Student: The target is a DUF3077 domain-containing protein from Pseudomonas: MIKIVPDPPRPLIHTPYFSIHSDISPHDALTQARELIRAVAQTLDEHCCAHAGEPGLSRLAHTAQAAESAAILLQHASERMSAEGEIA

The starting antibody Fv is: VH: EVQLVQSGAEVKKPGASVKVSCKASGYTFTSYNIHWVRQAPGQGLEWIGGISPSYGLAYYRRKFQGRVTMTADTSTSTVYMELSSLRSEDTAVYYCARLEKNRYTLTRWFSYWGQGTLVTVSS VL: DVQVTQSPSSLSASVGDRVTITCRSSQSNSDSYVGNGASWYLHKPGKAPQLLIYDASTRASGVPDRFSGSGSGTDFTLTISSLQPEDFATYYCLQFIDYIFTFGQGTKVEIK

The predicted pose of the binder on its target:
Amino acid sequence: MIKIVPDPPRPLIHTPYFSIHSDISPHDALTQARELIRAVAQTLDEHCCAHAGEPGLSRLAHTAQAAESAAILLQHASERMSAEGEIA
Amino acid sequence: EVQLVQSGAEVKKPGASVKVSCKASGYTFTSYNIHWVRQAPGQGLEWIGGISPSYGLAYYRRKFQGRVTMTADTSTSTVYMELSSLRSEDTAVYYCARLEKNRYTLTRWFSYWGQGTLVTVSS
Amino acid sequence: DVQVTQSPSSLSASVGDRVTITCRSSQSNSDSYVGNGASWYLHKPGKAPQLLIYDASTRASGVPDRFSGSGSGTDFTLTISSLQPEDFATYYCLQFIDYIFTFGQGTKVEIK
């Protein structure tokens, strides 16, 4: 009798503060990515608030908006997966 | 339920400093910035600045730069605003307010407000 | 510096009247990715400001239907379709432009 044994999870991301392994579900991966990019967007936005009136802020404001848009797309994808029951 | 509860009224002399507290409850403290707005007698509302509790970064209207310091204590869910070198024109009711943001348009507004703290600066 | 001007500075009206208050900024956001919008607040002596309208036209929770907002760019309007006795207050608009919050000077609404 031969069993098919799945590959063991391997690290995808490992930092001093968190670890993510290759067996993460698609929904959980989208959730983690959304939270990471929202943190980036928030940090950039707060920097723009602290430096209002300084030259060069337009590029950072654009970058913050792009990050927020990415977070919105990730949330939408995650919601579509849950609502549709994920027929692959 | 979201609540912002401020410290009590203060009477100060010119040249002194005042530190007003704003204790937040009913929500995740680090998820929202807290801003400060004042109203002097007979005047309109005036924005002072705000602070991000999660990042620890404060930002101030230029008029107050150098005289105001905002800090946050995540262990007590409390924001502080300290205004130094007080003048009689700093007599006002000081409000804290929670910042809301539309993530799509990046527009912003203040949904929840503290009850206000009267600061009187007189000789 | 950004200036935000409300018109009129004060008005008197009767119960049932339609009241219109305007809010104009001297400039819009320099960065096209940050939207332009206004929020409107009701303020009575001894009370904290109360949010009425945000995002130019969205009514805050619990705010009666007689309050509405409109506008875009630098120009925004608050309308009270049928003034009630409890609407006696000072109204402020707020705009967020180039990462700075600026309040209008206020509009005092008195009921005859």

What is the site like?

Tutor: It is mostly helical, mixing acidic Asp45, Glu46 and Glu68 with polar Gln42, His62 and Gln65 and nonpolar Cys48, Cys49, Ala50 and Ile72. All structures and binding changes here are computed, not measured. Antibody residues carry H: or L: for the heavy or light chain, and unprefixed residues are the target's. Numbering runs sequentially along each chain. Each variant is compared with the parent, the best design so far.

Student: What does H:R103N+H:R108G do?

Tutor: It is predicted to be harmful. CDR-H3 loses two positive charges, which might matter beside an acidic surface. The parent has no reliable docked position, though, so explanations involving it are tentative.

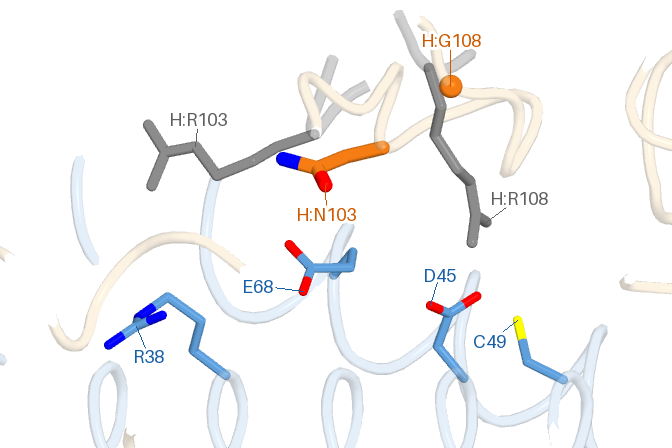
H:R103N+H:R108G, with old side chains gray, new ones orange, and target Arg38, Asp45, Cys49 and Glu68 blue. These views use one predicted model apiece and draw its polar contacts as dashes; the text counts only contacts that most of the models share.

Student: And H:S54L+H:Y59R?

Tutor: This pair is also predicted to be harmful. In CDR-H2, a small polar residue turns hydrophobic and an aromatic one becomes charged. Neither edit can be blamed alone.

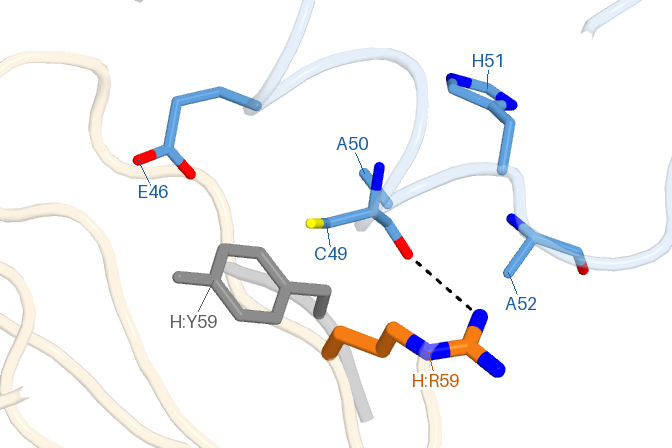
H:Y59R with target Glu46, Cys49 and Ala50.

Student: What about H:K101N?

Tutor: The prediction is harmful. Asparagine shortens this CDR-H3 side chain and removes its charge, so reach or charge may count here.

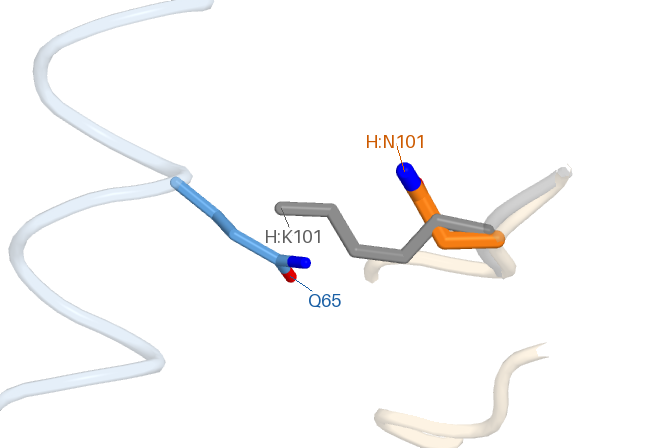
H:K101N with target Gln65, the old binder overlaid on the new pose.

Student: In the light chain, how does L:Y99I fare?

Tutor: It comes out as harmful. Isoleucine keeps this CDR-L3 position hydrophobic but gives up tyrosine's ring and hydroxyl.

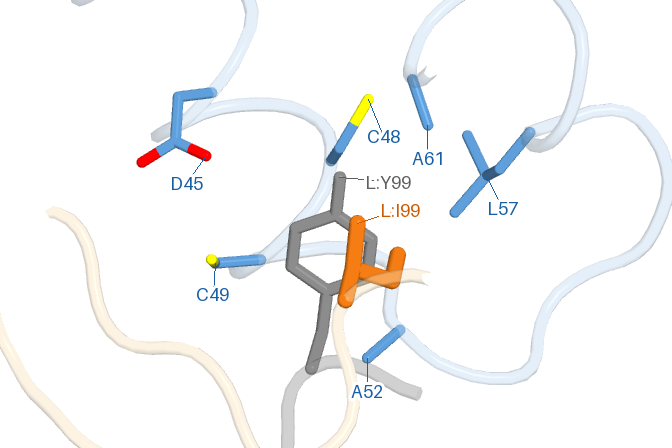
L:Y99I with target Asp45, Cys48, Cys49 and Leu57.

Student: And L:Y99A?

Tutor: That is predicted to be harmful too. Alanine leaves only a methyl group, perhaps too little to pack against anything.

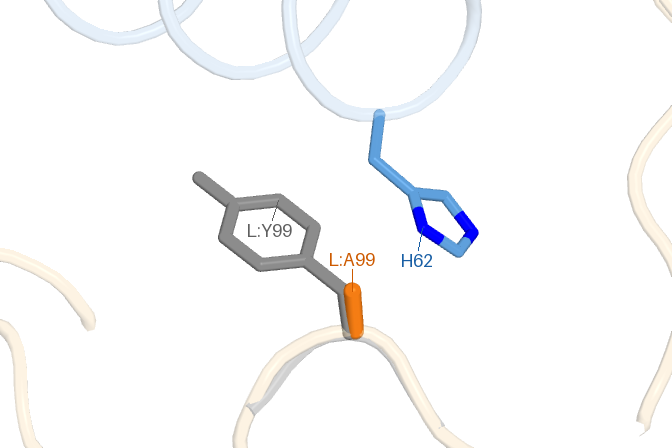
L:Y99A with target His62, the old binder superposed on the new pose.

Student: What happens with H:S54K?

Tutor: It is predicted to be harmless, with no gain, so the parent stays. This CDR-H2 position seems to have room for a long, charged side chain.

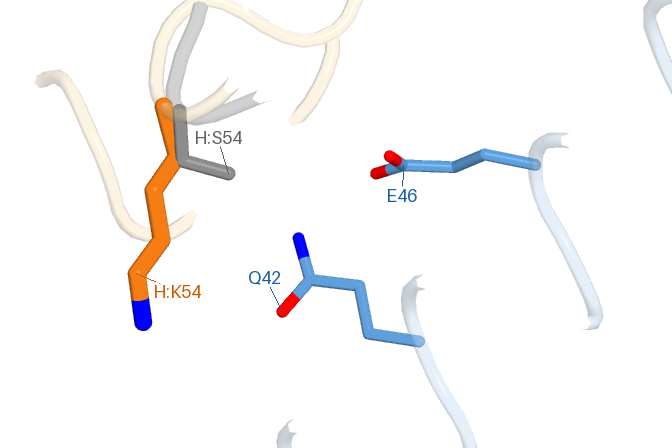
H:S54K with target Gln42 and Glu46.

Student: How about H:S54T+L:Y99K?

Tutor: Together they are predicted to be harmful. Threonine adds just a methyl group, while lysine replaces a ring with a flexible, charged chain. The other L:Tyr99 edits make the lysine suspect, but this variant doesn't isolate it.

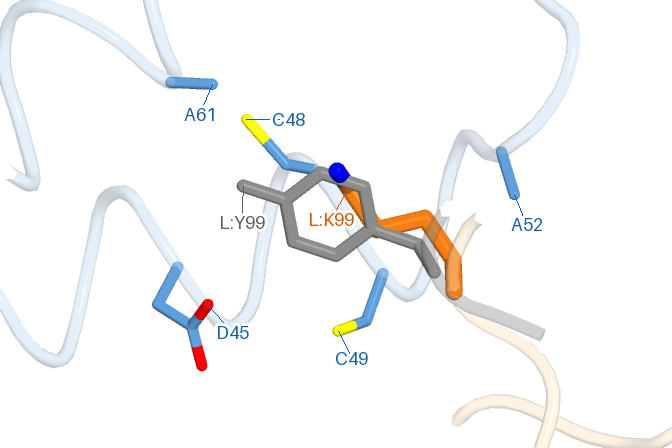
L:Y99K with target Asp45, Cys48 and Cys49.

Student: What does H:N33M do?

Tutor: The model rates it harmful. A short polar amide in CDR-H1 becomes longer and hydrophobic, but there are no dependable contacts to explain the result.

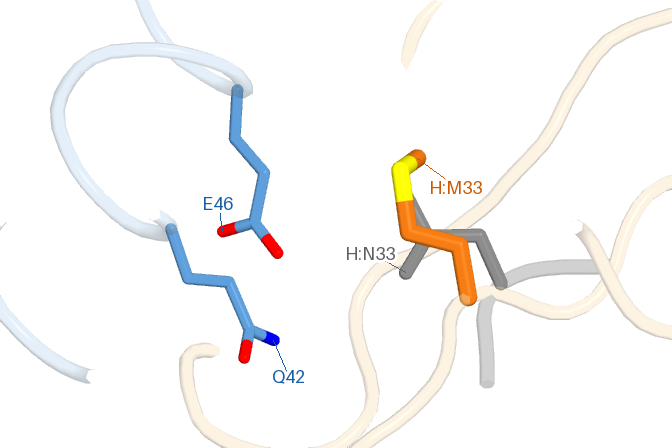
H:N33M with target Gln42 and Glu46.

Student: And L:Y99E?

Tutor: It is predicted to be harmful. Glutamate removes the aromatic surface and adds a negative charge, plausibly a poor match for an already acidic site.

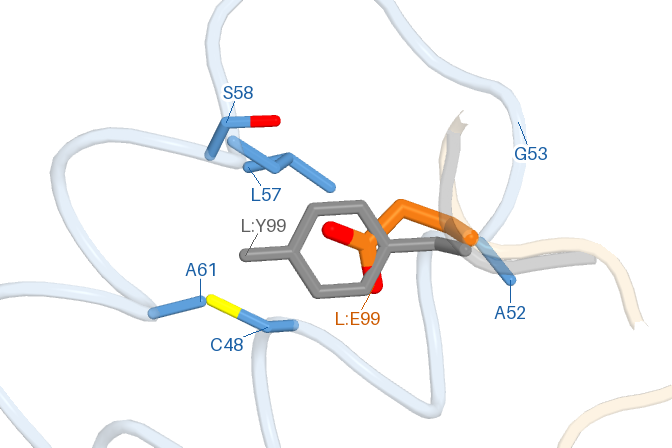
L:Y99E with target Cys48, Leu57 and Ala61, the old binder overlaid on the new pose.

Student: What about L:Y99L?

Tutor: Again the prediction is harmful. Small, branched and acidic replacements all fall short, which suggests that the ring, its hydroxyl or both supply something hydrophobicity alone cannot.

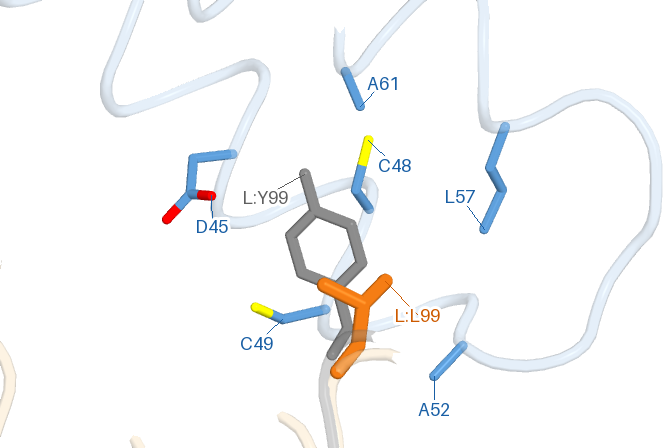
L:Y99L with target Asp45, Cys48, Cys49 and Ala61.

Student: How does H:Y59V+L:Y99I fare?

Tutor: It is predicted to be harmful. Two tyrosines become smaller, branched residues. L:Y99I is unfavorable by itself, so the valine's effect is unclear. The starting design remains the parent.

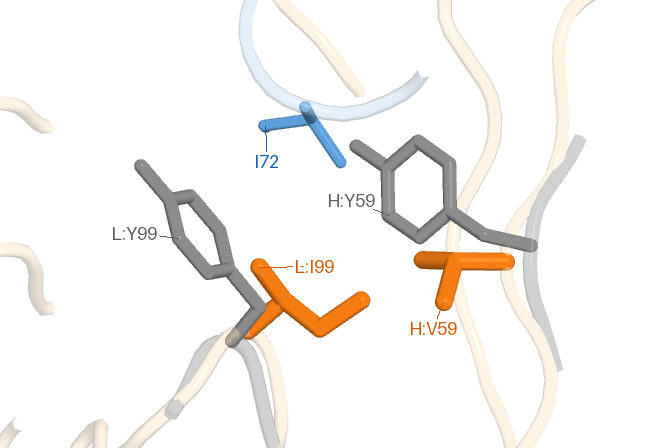
H:Y59V+L:Y99I with target Ile72, the old binder superposed on the new pose.

Student: And H:Y104L?

Tutor: This edit is predicted to be helpful, and the variant becomes the parent. The complex now has a credible arrangement, with H:Leu104 in CDR-H3 resting against Ile72. A compact aliphatic side chain may fit that hydrophobic spot better than tyrosine, whose own contacts are uncertain.

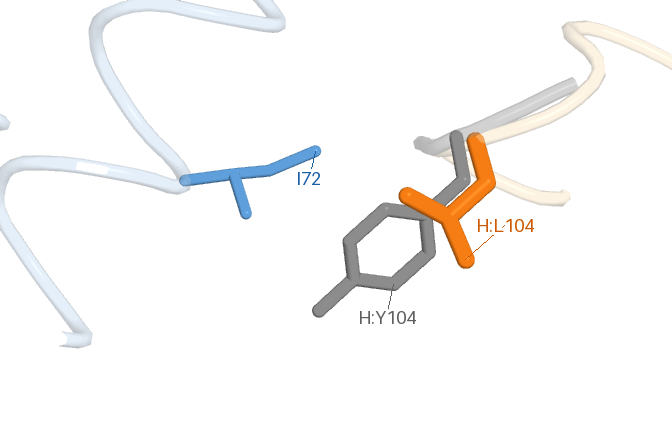
H:Y104L with target Ile72.

Student: What does H:L106G do?

Tutor: It is predicted to be helpful by a large margin and is carried forward. H:Leu106 in CDR-H3 lies against Gln65, whereas H:Gly106 hydrogen-bonds to it through the backbone. The backbones of H:Arg103 and H:Leu104 also gain hydrogen bonds to Gln65, and L:Asp31 gains one to His62. Removing the side chain probably lets the loop bend or draw closer, presenting its main chain to the glutamine's amide.

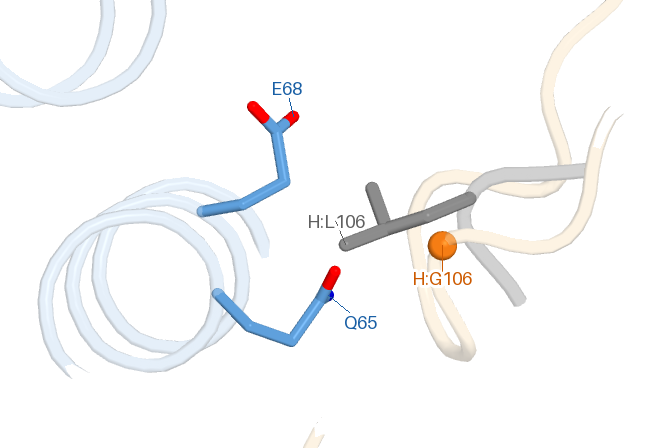
H:L106G with target Gln65 and Glu68.

Student: How about H:Y55S+H:Y59W?

Tutor: The pair is predicted to be helpful, and both CDR-H2 edits join the parent. H:Tyr55 leans on Gln42 and Glu46, while H:Ser55 hydrogen-bonds to Glu46, a natural partner for a small hydroxyl. H:Trp59 covers Cys49 and Ala50 as the tyrosine does, perhaps more fully with its larger ring system. Elsewhere, H:Arg103 stops packing against Arg38. The credit can't be divided between the edits.

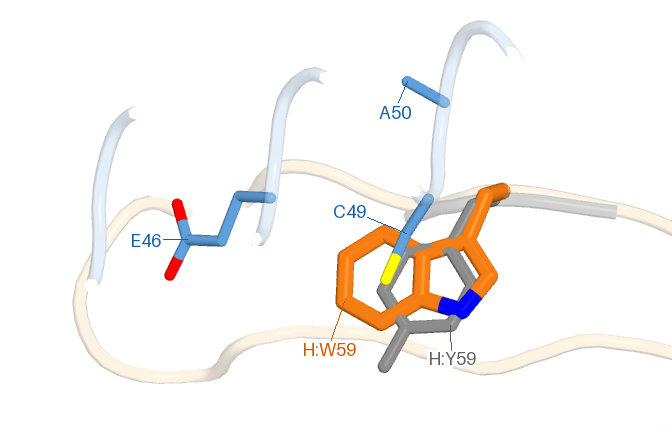
H:Y59W with target Glu46, Cys49 and Ala50.

Student: And H:W59Y+L:Y99W?

Tutor: That is predicted to be harmless but no better, so the parent stays. The restored H:Tyr59 still touches Cys49 and Ala50. L:Tyr99 hydrogen-bonds to Asp45 and nestles among Cys48, Cys49, Leu57 and Ala61. Tryptophan loses that bond and packs against Asp45, both cysteines and Ala52.

New hydrogen bonds link H:Asn33 to Glu46, H:Lys101 to Gln42 and L:Asp31 to Ser58. Meanwhile, H:Ser54 loses its bond to Gln42, and the H:Arg103 and H:Leu104 backbones lose theirs to Gln65. The gains and losses may roughly cancel.

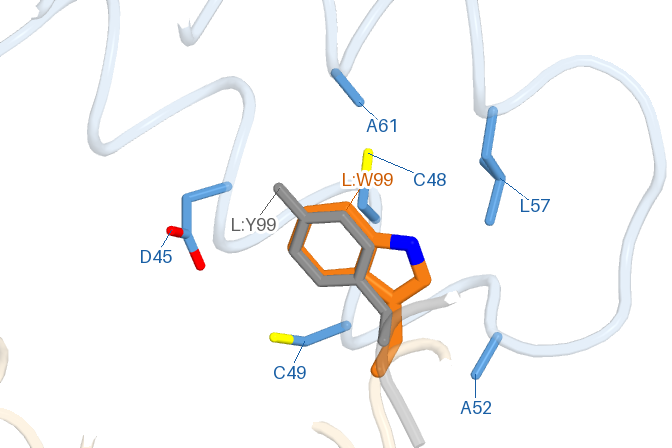
L:Y99W with target Asp45, Cys48, Cys49 and Ala52.

Student: What happens with H:S54Y?

Tutor: The model finds it harmless, without improvement, and serine is kept. A hydrogen bond to Gln42 gives way to ring packing against the same residue, apparently an even trade. That fits the tolerance for lysine here.

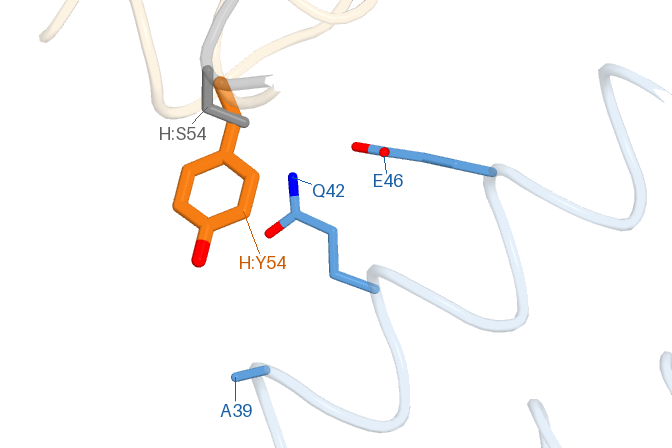
H:S54Y with target Ala39, Gln42 and Glu46.

Student: What about L:D31E+L:I100L?

Tutor: It is predicted to be harmless, about level with the parent, and isn't adopted. In CDR-L1, L:Asp31 touches and hydrogen-bonds to His62. The longer glutamate instead meets Pro55 and bonds to the backbones of Gly56 and Leu57, while its own backbone bonds to Ser58. L:Ser32 comes against Ser58, and L:Val34 replaces L:Tyr33 against His62. In CDR-L3, L:Leu100 touches Ala52 just as isoleucine does. CDR-L1 seems to have two comparable ways of sitting on the target.

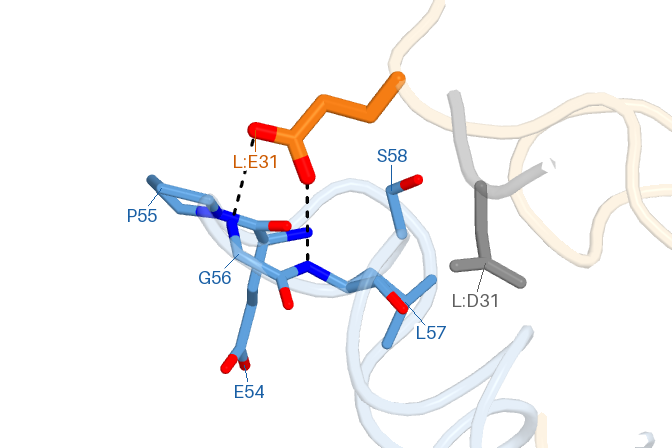
L:D31E with target Pro55, Gly56, Leu57 and Ser58, the old binder overlaid on the new pose.

Student: Which design is best overall?

Tutor: The one carrying H:Y55S+H:Y59W+H:Y104L+H:L106G. It is predicted to be far better than the start, with moderate confidence in its interface. Its sequence is: VH: EVQLVQSGAEVKKPGASVKVSCKASGYTFTSYNIHWVRQAPGQGLEWIGGISPSSGLAWYRRKFQGRVTMTADTSTSTVYMELSSLRSEDTAVYYCARLEKNRLTGTRWFSYWGQGTLVTVSS VL: DVQVTQSPSSLSASVGDRVTITCRSSQSNSDSYVGNGASWYLHKPGKAPQLLIYDASTRASGVPDRFSGSGSGTDFTLTISSLQPEDFATYYCLQFIDYIFTFGQGTKVEIK

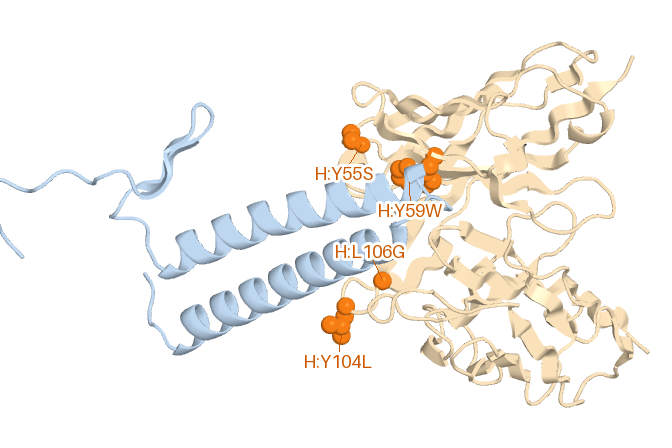
The final complex, with the target pale blue, the binder pale orange and side chains that differ from the start as orange spheres.

Student: So what does this target want from a binder?

Tutor: The predictions favor a CDR-H3 whose backbone can reach Gln65, with H:Gly106 making room and aliphatic H:Leu104 against Ile72. They also favor positive charges facing the acids: in the final model, H:Lys101 and H:Arg108 form salt bridges with Asp45, and H:Arg103 forms one with Glu68, despite lying near Arg38.

In CDR-H2, the small hydroxyls of H:Ser52 and H:Ser55 suit Glu46, and aromatic H:Trp59 covers Cys49 and Ala50, while H:Ser54 tolerates larger replacements. In the light chain, L:Asp31 and L:Tyr33 engage His62, and L:Tyr99 offers a ring to the cysteine patch and a hydroxyl to Asp45.

The predictions argue against removing the CDR-H3 charges, putting leucine's bulk in place of H:Gly106, changing H:Asn33 to methionine, or replacing L:Tyr99 with a nonaromatic side chain.